# Side-chain changes in a minibinder against a HicB-like antitoxin

The target was a bacterial protein containing a HicB-like antitoxin domain, of the kind found in toxin-antitoxin systems. Its site comprised a helix, a neighboring strand and the loops around them, and the binder was a 91-residue miniprotein that faced it with a sheet. All effects on binding described here were estimated from modeled structures, and none has been tested experimentally.

Target sequence: MAAKKIATQRYNIIYRPEPEGGFTVLVPSLPGCITWGKTLPEAKKMAIEAIRLYIETLQEAGEAAPQDAEVLASSVDVPVVSNKNNRKPALSHA

Starting binder sequence: SFKEFVKKLYEKLKEKLKEKGINVRLNESDDGYQILIAVKSKRIIYDFFIKKNGEEFFIRVGRPDKEPVIIRANENTDIDDVVEEIIEYMQ

A model of the two together, with the target as the first chain:
Amino acid sequence: MAAKKIATQRYNIIYRPEPEGGFTVLVPSLPGCITWGKTLPEAKKMAIEAIRLYIETLQEAGEAAPQDAEVLASSVDVPVVSNKNNRKPALSHA
Amino acid sequence: SFKEFVKKLYEKLKEKLKEKGINVRLNESDDGYQILIAVKSKRIIYDFFIKKNGEEFFIRVGRPDKEPVIIRANENTDIDDVVEEIIEYMQ
């Protein structure tokens, strides 16, 4: 069979806004696969390219890529006792 | 030109990092280029965003837990100096 079989594999990603702008993309199942993009759509594109290269590099070395589990994500609001350092806007003694 | 600078940088990195388990890839981004270096032995992707602003070239080297490093260059910059800086970052 000469043609490669194309299959879509799922990898969960997390976006982290950076103080200097843009978004870091973390891939929990691929801890060393960390990328950055100027906007959310760009960060996603760059992450896809990085994930593909990561997987390709493992395959070339004869290793199987990790598989992501299904993930359910949610948010909770938690009451806490207020501190005087509200939201830590990078407050320092300078 | 900017495109020629990036292509030379990419080719020099590929040559310098020529060993098993290291792959270098060049991608286009919206306002520049991305160079990815995958090192299997470390299970790491190094991500370099490269853009032009006026006559200056900027190479952003992201750090997972540190401030990003910016390498500045222009059309006259010795590519080997930039390659050396990138490789030192990877140490």

Each mutant was made from and compared with the current lead, initially the starting design.

## The sheet face

The first mutant, D to Q at position 47, was predicted to bind about as tightly as the starting design and was not kept. On the binder's third strand, both residues lay against target T35 and hydrogen-bonded to the backbone of W36, suggesting that this bond needed no charge. Glutamine added packing against target W36, while binder L36 lost contact with target L53.

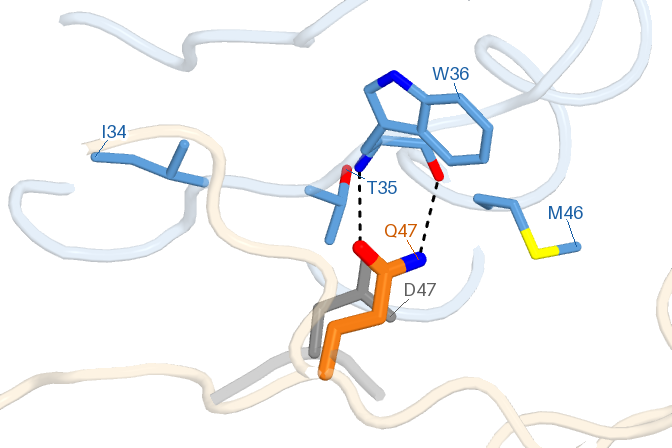
D to Q at position 47, with the old side chain in gray, the new one in orange, and target I34, T35, W36 and M46 in blue. Dashes in these pictures mark polar contacts in a single prediction; the text counts only contacts that most of the models share.

Changing S to L at position 29 made predicted binding far weaker. The serine, on the first strand, had rested against target M46. The mutant could not be placed reliably on the target, leaving the cause unclear.

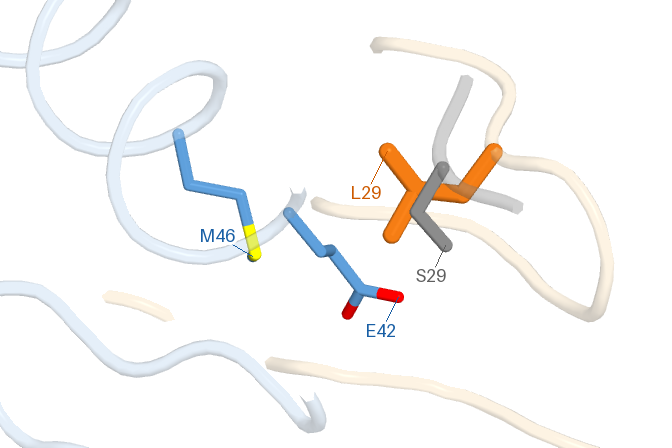
S to L at position 29, beside target E42 and M46.

The next mutant combined S to L at position 29, D to E at position 47 and G to L at position 62, and was predicted to bind more weakly. It altered residues facing target M46, T35 and W36, plus a fourth-strand glycine with no stable contact. Without a dependable model, their effects could not be separated.

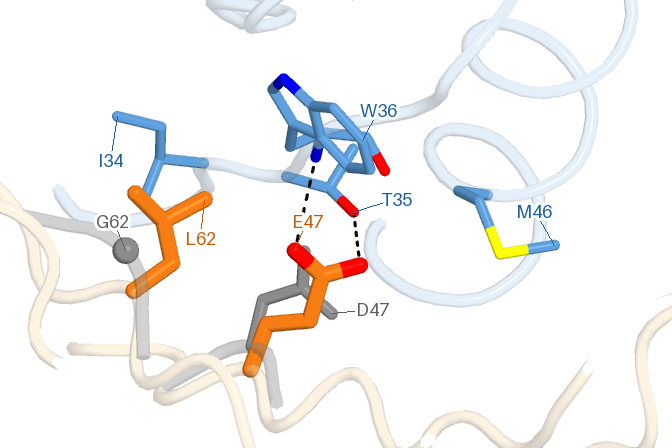
D to E at position 47 and G to L at position 62, near target I34, T35, W36 and M46.

With A to Y at position 38, the design was expected to bind more weakly. This second-strand alanine had sat against L53 and T57 of the target helix. An aromatic ring may have been too bulky there, although no reliable complex was available to show it.

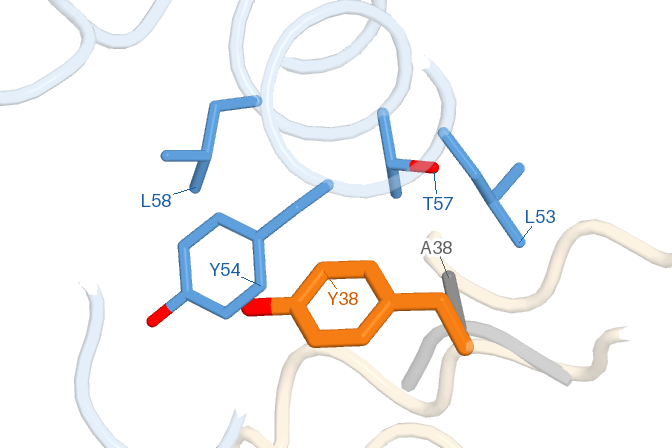
A to Y at position 38, with target L53, Y54, T57 and L58.

Together, I to L at position 37, V to D at position 39 and R to Q at position 60 weakened predicted binding. Of the original residues, only binder R60 had steadily engaged the target, forming a salt bridge with E20 and leaning on W36. Losing that charge or disturbing the second strand could have been responsible, but the binding geometry was uncertain.

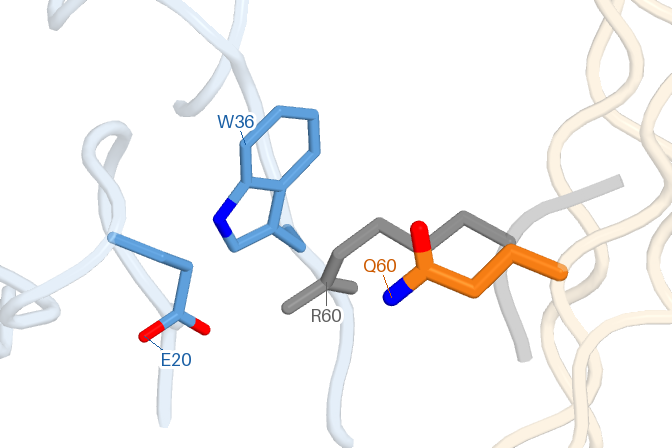
R to Q at position 60, alongside target E20 and W36.

Made alone, G to L at position 62 gave a mutant predicted to bind more tightly, which became the current lead. Where glycine had offered no side chain, leucine reached I34 and T35 on the target strand, probably filling vacant space with nonpolar surface. Binder Q34 and D47 also gained hydrogen bonds to target T35, and binder P64 met target G32.

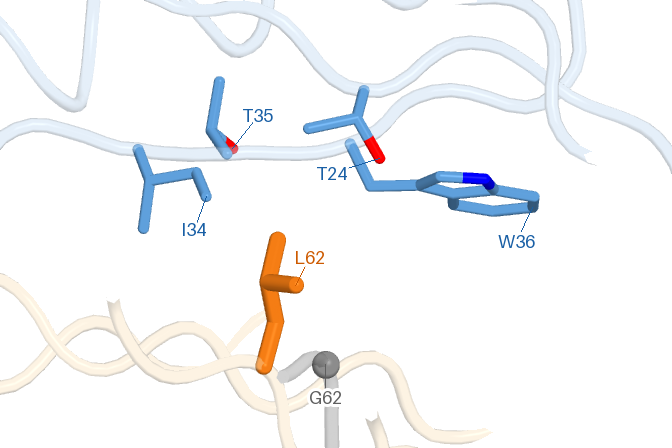
G to L at position 62, with target T24, I34, T35 and W36.

## The loops and adjoining strands

A change of D to W at position 31 led to far weaker predicted binding. This loop aspartate had formed a salt bridge with target K38, which a large, neutral ring could not preserve. That loss may explain why no convincing complex emerged.

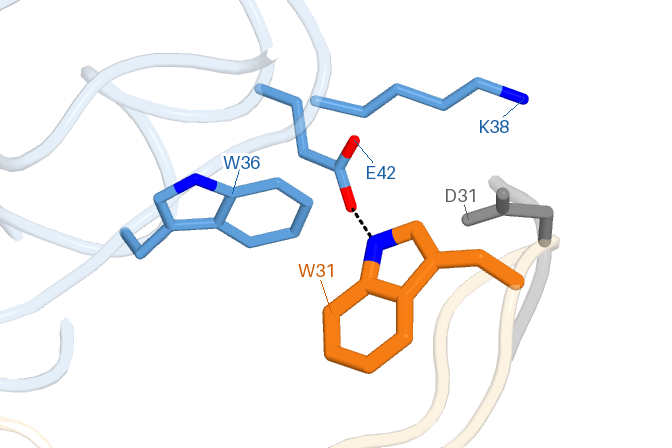
D to W at position 31, near target W36, K38 and E42.

A mutant carrying N to E at position 23, A to V at position 38 and K to H at position 40 was predicted to bind much more weakly. All three original residues had contacted target T57, and binder N23 had also hydrogen-bonded to target E60. Glutamate might have been repelled by that acid, but the placement was unreliable and no change was isolated.

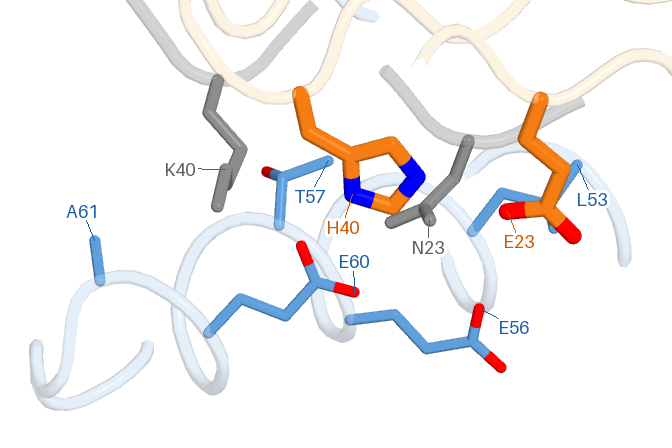
K to H at position 40 and N to E at position 23, with target L53, E56, T57, E60 and A61.

Combining S to I at position 29, D to H at position 47 and L to Y at position 62 sharply weakened computed binding. Binder S29 had only grazed target E42, whereas binder D47 and L62 had fitted around target T35. Two rings may have crowded that strand, though no trustworthy model confirmed this.

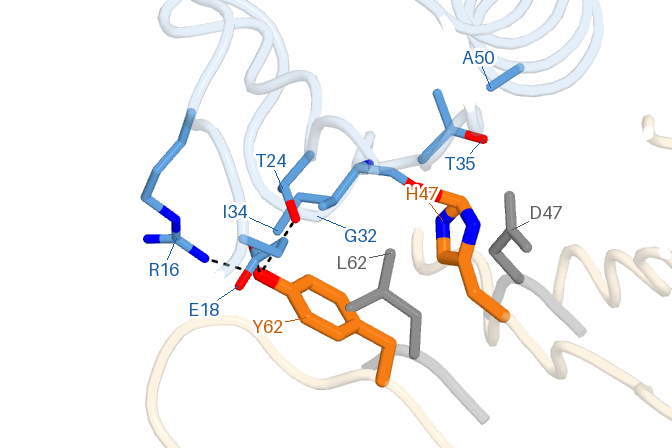
L to Y at position 62 and D to H at position 47, among target residues including T24, I34 and T35.

Changing P to V at position 64 left predicted binding essentially unchanged, and proline was retained. In this loop, valine kept the contact with target G32 but lost the one with I34, which therefore seemed dispensable.

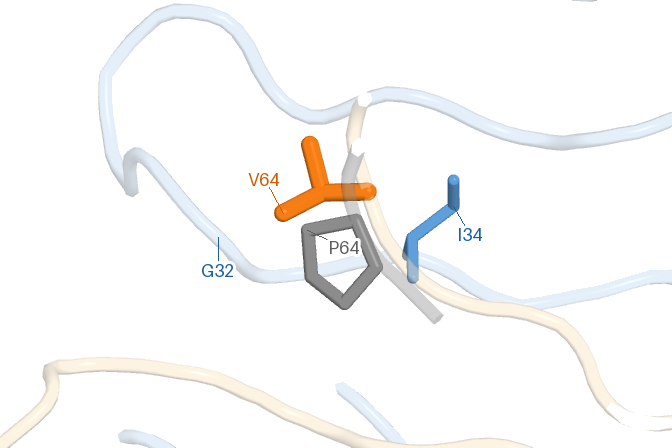
P to V at position 64, beside target G32 and I34.

## Between the target's helix and strand

The mutant with Q to M at position 34, L to E at position 36 and I to V at position 45 was predicted to bind far more weakly. Binder Q34 had hydrogen-bonded to target T35, binder L36 had covered target E49, A50 and L53, and binder I45 had met target C33, L53 and Y54. Placing an acid on this largely nonpolar patch, next to target E49, was one plausible cause, but the complex could not be modeled with confidence.

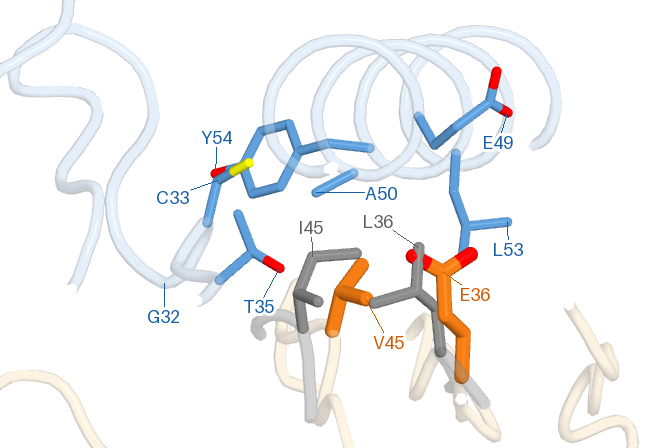
I to V at position 45 and L to E at position 36, with target residues including C33, E49, A50, L53 and Y54.

After a change of I to D at position 45, the design was predicted to bind more weakly. The main-chain hydrogen bond to target G32 survived, as did contact with C33, but aspartate no longer reached target L53 and Y54. Binder D31 also came near the like-charged target E42. A short, charged side chain appeared poorly suited to spanning the hydrophobic space toward the helix.

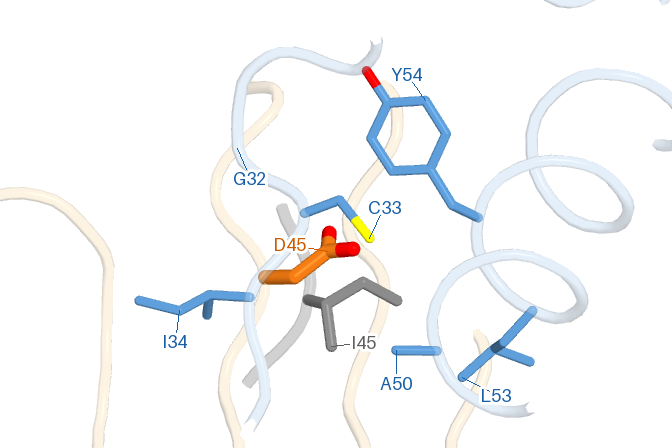
I to D at position 45, with target G32, C33, I34, A50, L53 and Y54.

## Along the helix and its flanks

Introducing D to Q at position 30, K to F at position 40 and F to Y at position 49 tightened predicted binding, and all three changes entered the current lead. Glutamine kept a backbone hydrogen bond to target E42 while removing a negative charge beside it. Phenylalanine exchanged lysine's contact with target T57 for L58, A61 and E63, and tyrosine stayed against target W36. Reduced repulsion and broader packing could each have contributed.

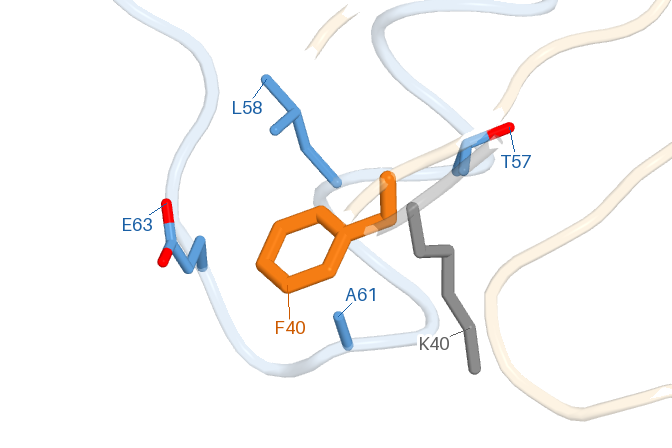
K to F at position 40, near target T57, L58, A61 and E63.

A mutant with S to L at position 29, Q to D at position 30 and F to A at position 40 was expected to bind about as well as the current lead and was set aside. Leucine lay against target E42 and M46, aspartate restored the like-charge pairing with E42, and alanine touched target T57 and L58. Binder R25 gained a salt bridge to target E49, while binder R60 left target W36. These contacts did not explain why leucine at position 29 was now tolerated.

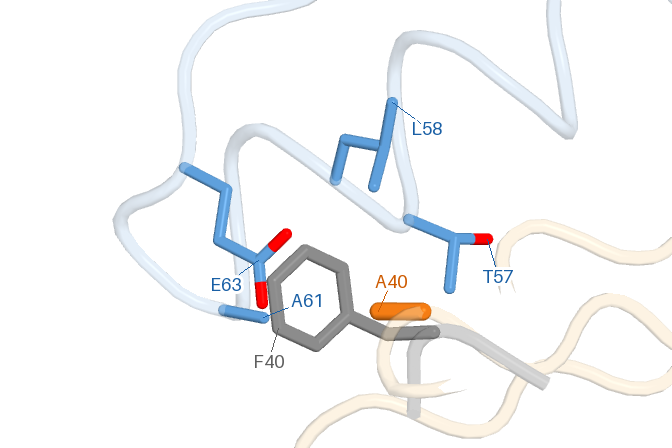
F to A at position 40, near target T57, L58, A61 and E63.

With Q to D at position 34, D to E at position 47 and R to E at position 63, predicted binding became far weaker. Binder Q34 and D47 had hydrogen-bonded to the target strand, whereas binder R63 had merely brushed target I34. No reliable arrangement was found, so disrupted bonds and added negative charge near an acidic site remained only possible explanations.

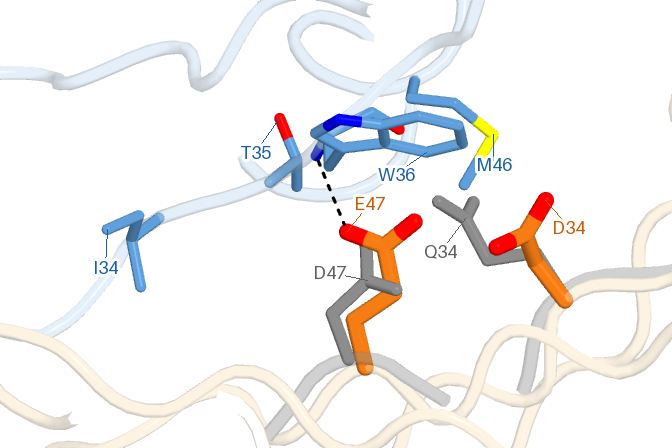
D to E at position 47 and Q to D at position 34, with target I34, T35, W36 and M46.

The change of N to V at position 27 yielded a design predicted to bind more tightly, and it was carried forward. Valine maintained contact with target E49 and added M46, suggesting that a nonpolar, strand-favoring residue suited this face of the helix. Binder E28 gained a backbone hydrogen bond to target K45, although binder R60 lost its packing against target W36.

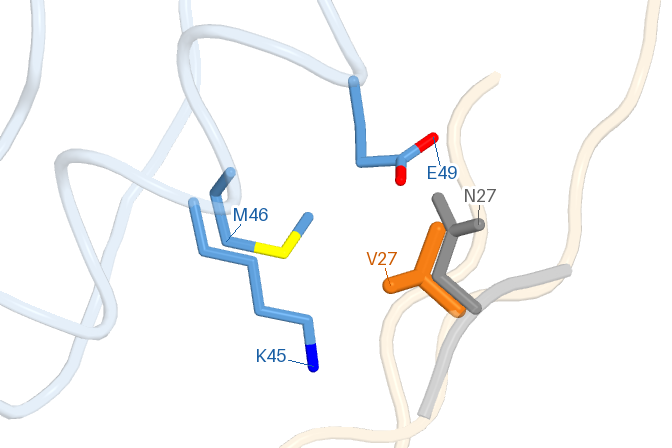
N to V at position 27, beside target K45, M46 and E49.

Combining S to L at position 29, F to A at position 40 and I to M at position 45 gave tighter predicted binding, and this mutant became the current lead. Methionine preserved isoleucine's contacts and extended to target I34 and A50. Alanine met target T57 and L58, leucine only skimmed the helix, and binder D31 approached the acidic target E42. Flexible methionine was the likeliest contributor, since the other two changes had appeared in a neutral mutant, but it was never tried alone.

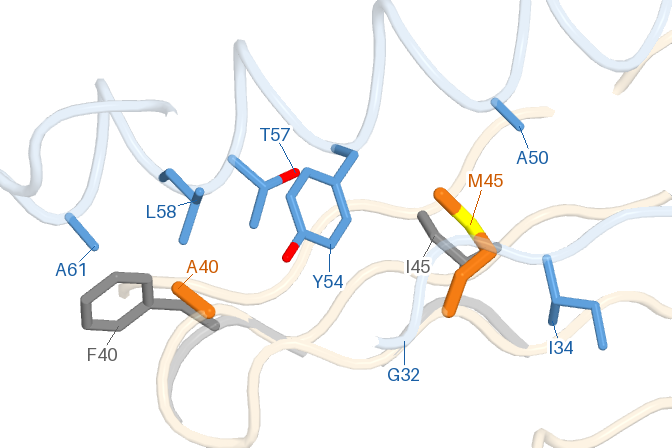
I to M at position 45 and F to A at position 40, with target residues including I34, A50, Y54, T57 and L58.

Changing D to E at position 31 made no appreciable difference to predicted binding, so aspartate stayed. Glutamate kept the salt bridge with target K38 and avoided the close approach to E42. Charge seemed to matter more here than length.

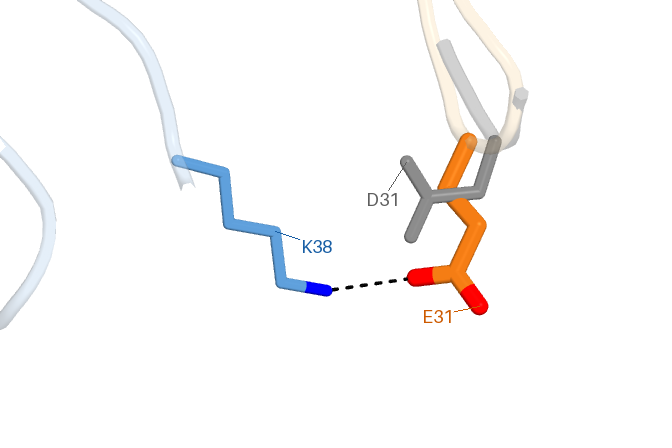
D to E at position 31, beside target K38.

## The interface as a whole

The best design was predicted to bind far more tightly than the starting one. It differed from it in carrying V27, L29, Q30, A40, M45, Y49 and L62.

Final binder sequence: SFKEFVKKLYEKLKEKLKEKGINVRLVELQDGYQILIAVASKRIMYDFYIKKNGEEFFIRVLRPDKEPVIIRANENTDIDDVVEEIIEYMQ

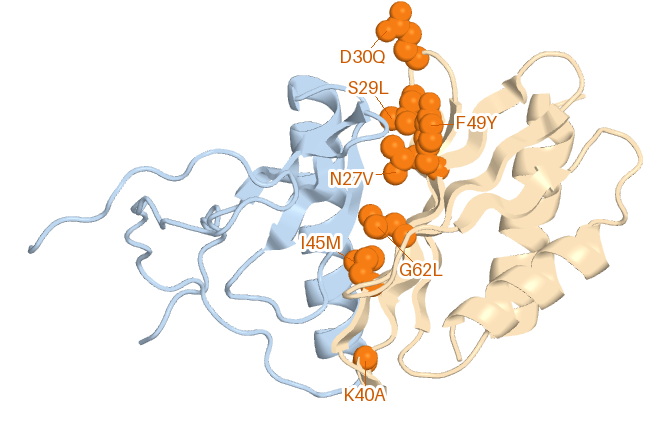
The final complex, with the target in pale blue, the binder in pale orange and the side chains that differ from the start as orange spheres.

The predictions favored a nonpolar center on the binder's sheet: leucine at position 62 against target I34 and T35, valine at 27 against target M46, and a sizeable hydrophobic residue such as methionine at 45 between helix and strand. Binder L36 and the small A38 completed the packing on the helix, with an aromatic residue at 49 against target W36.

Around this center, the favored designs kept hydrogen-bonding side chains at binder positions 23, 34 and 47, an acid at 31 for target K38, and arginines at 25, 43 and 60 for target E56, E63 and E20, respectively. A neutral residue at 30 may also have helped, while positions 40 and 64 allowed some variation. The predictions argued against tyrosine at 38, tryptophan at 31, aspartate at 45 and, less certainly, new acids at 23, 34 and 36. Leucine at 29 called for caution, having been tolerated only alongside other changes.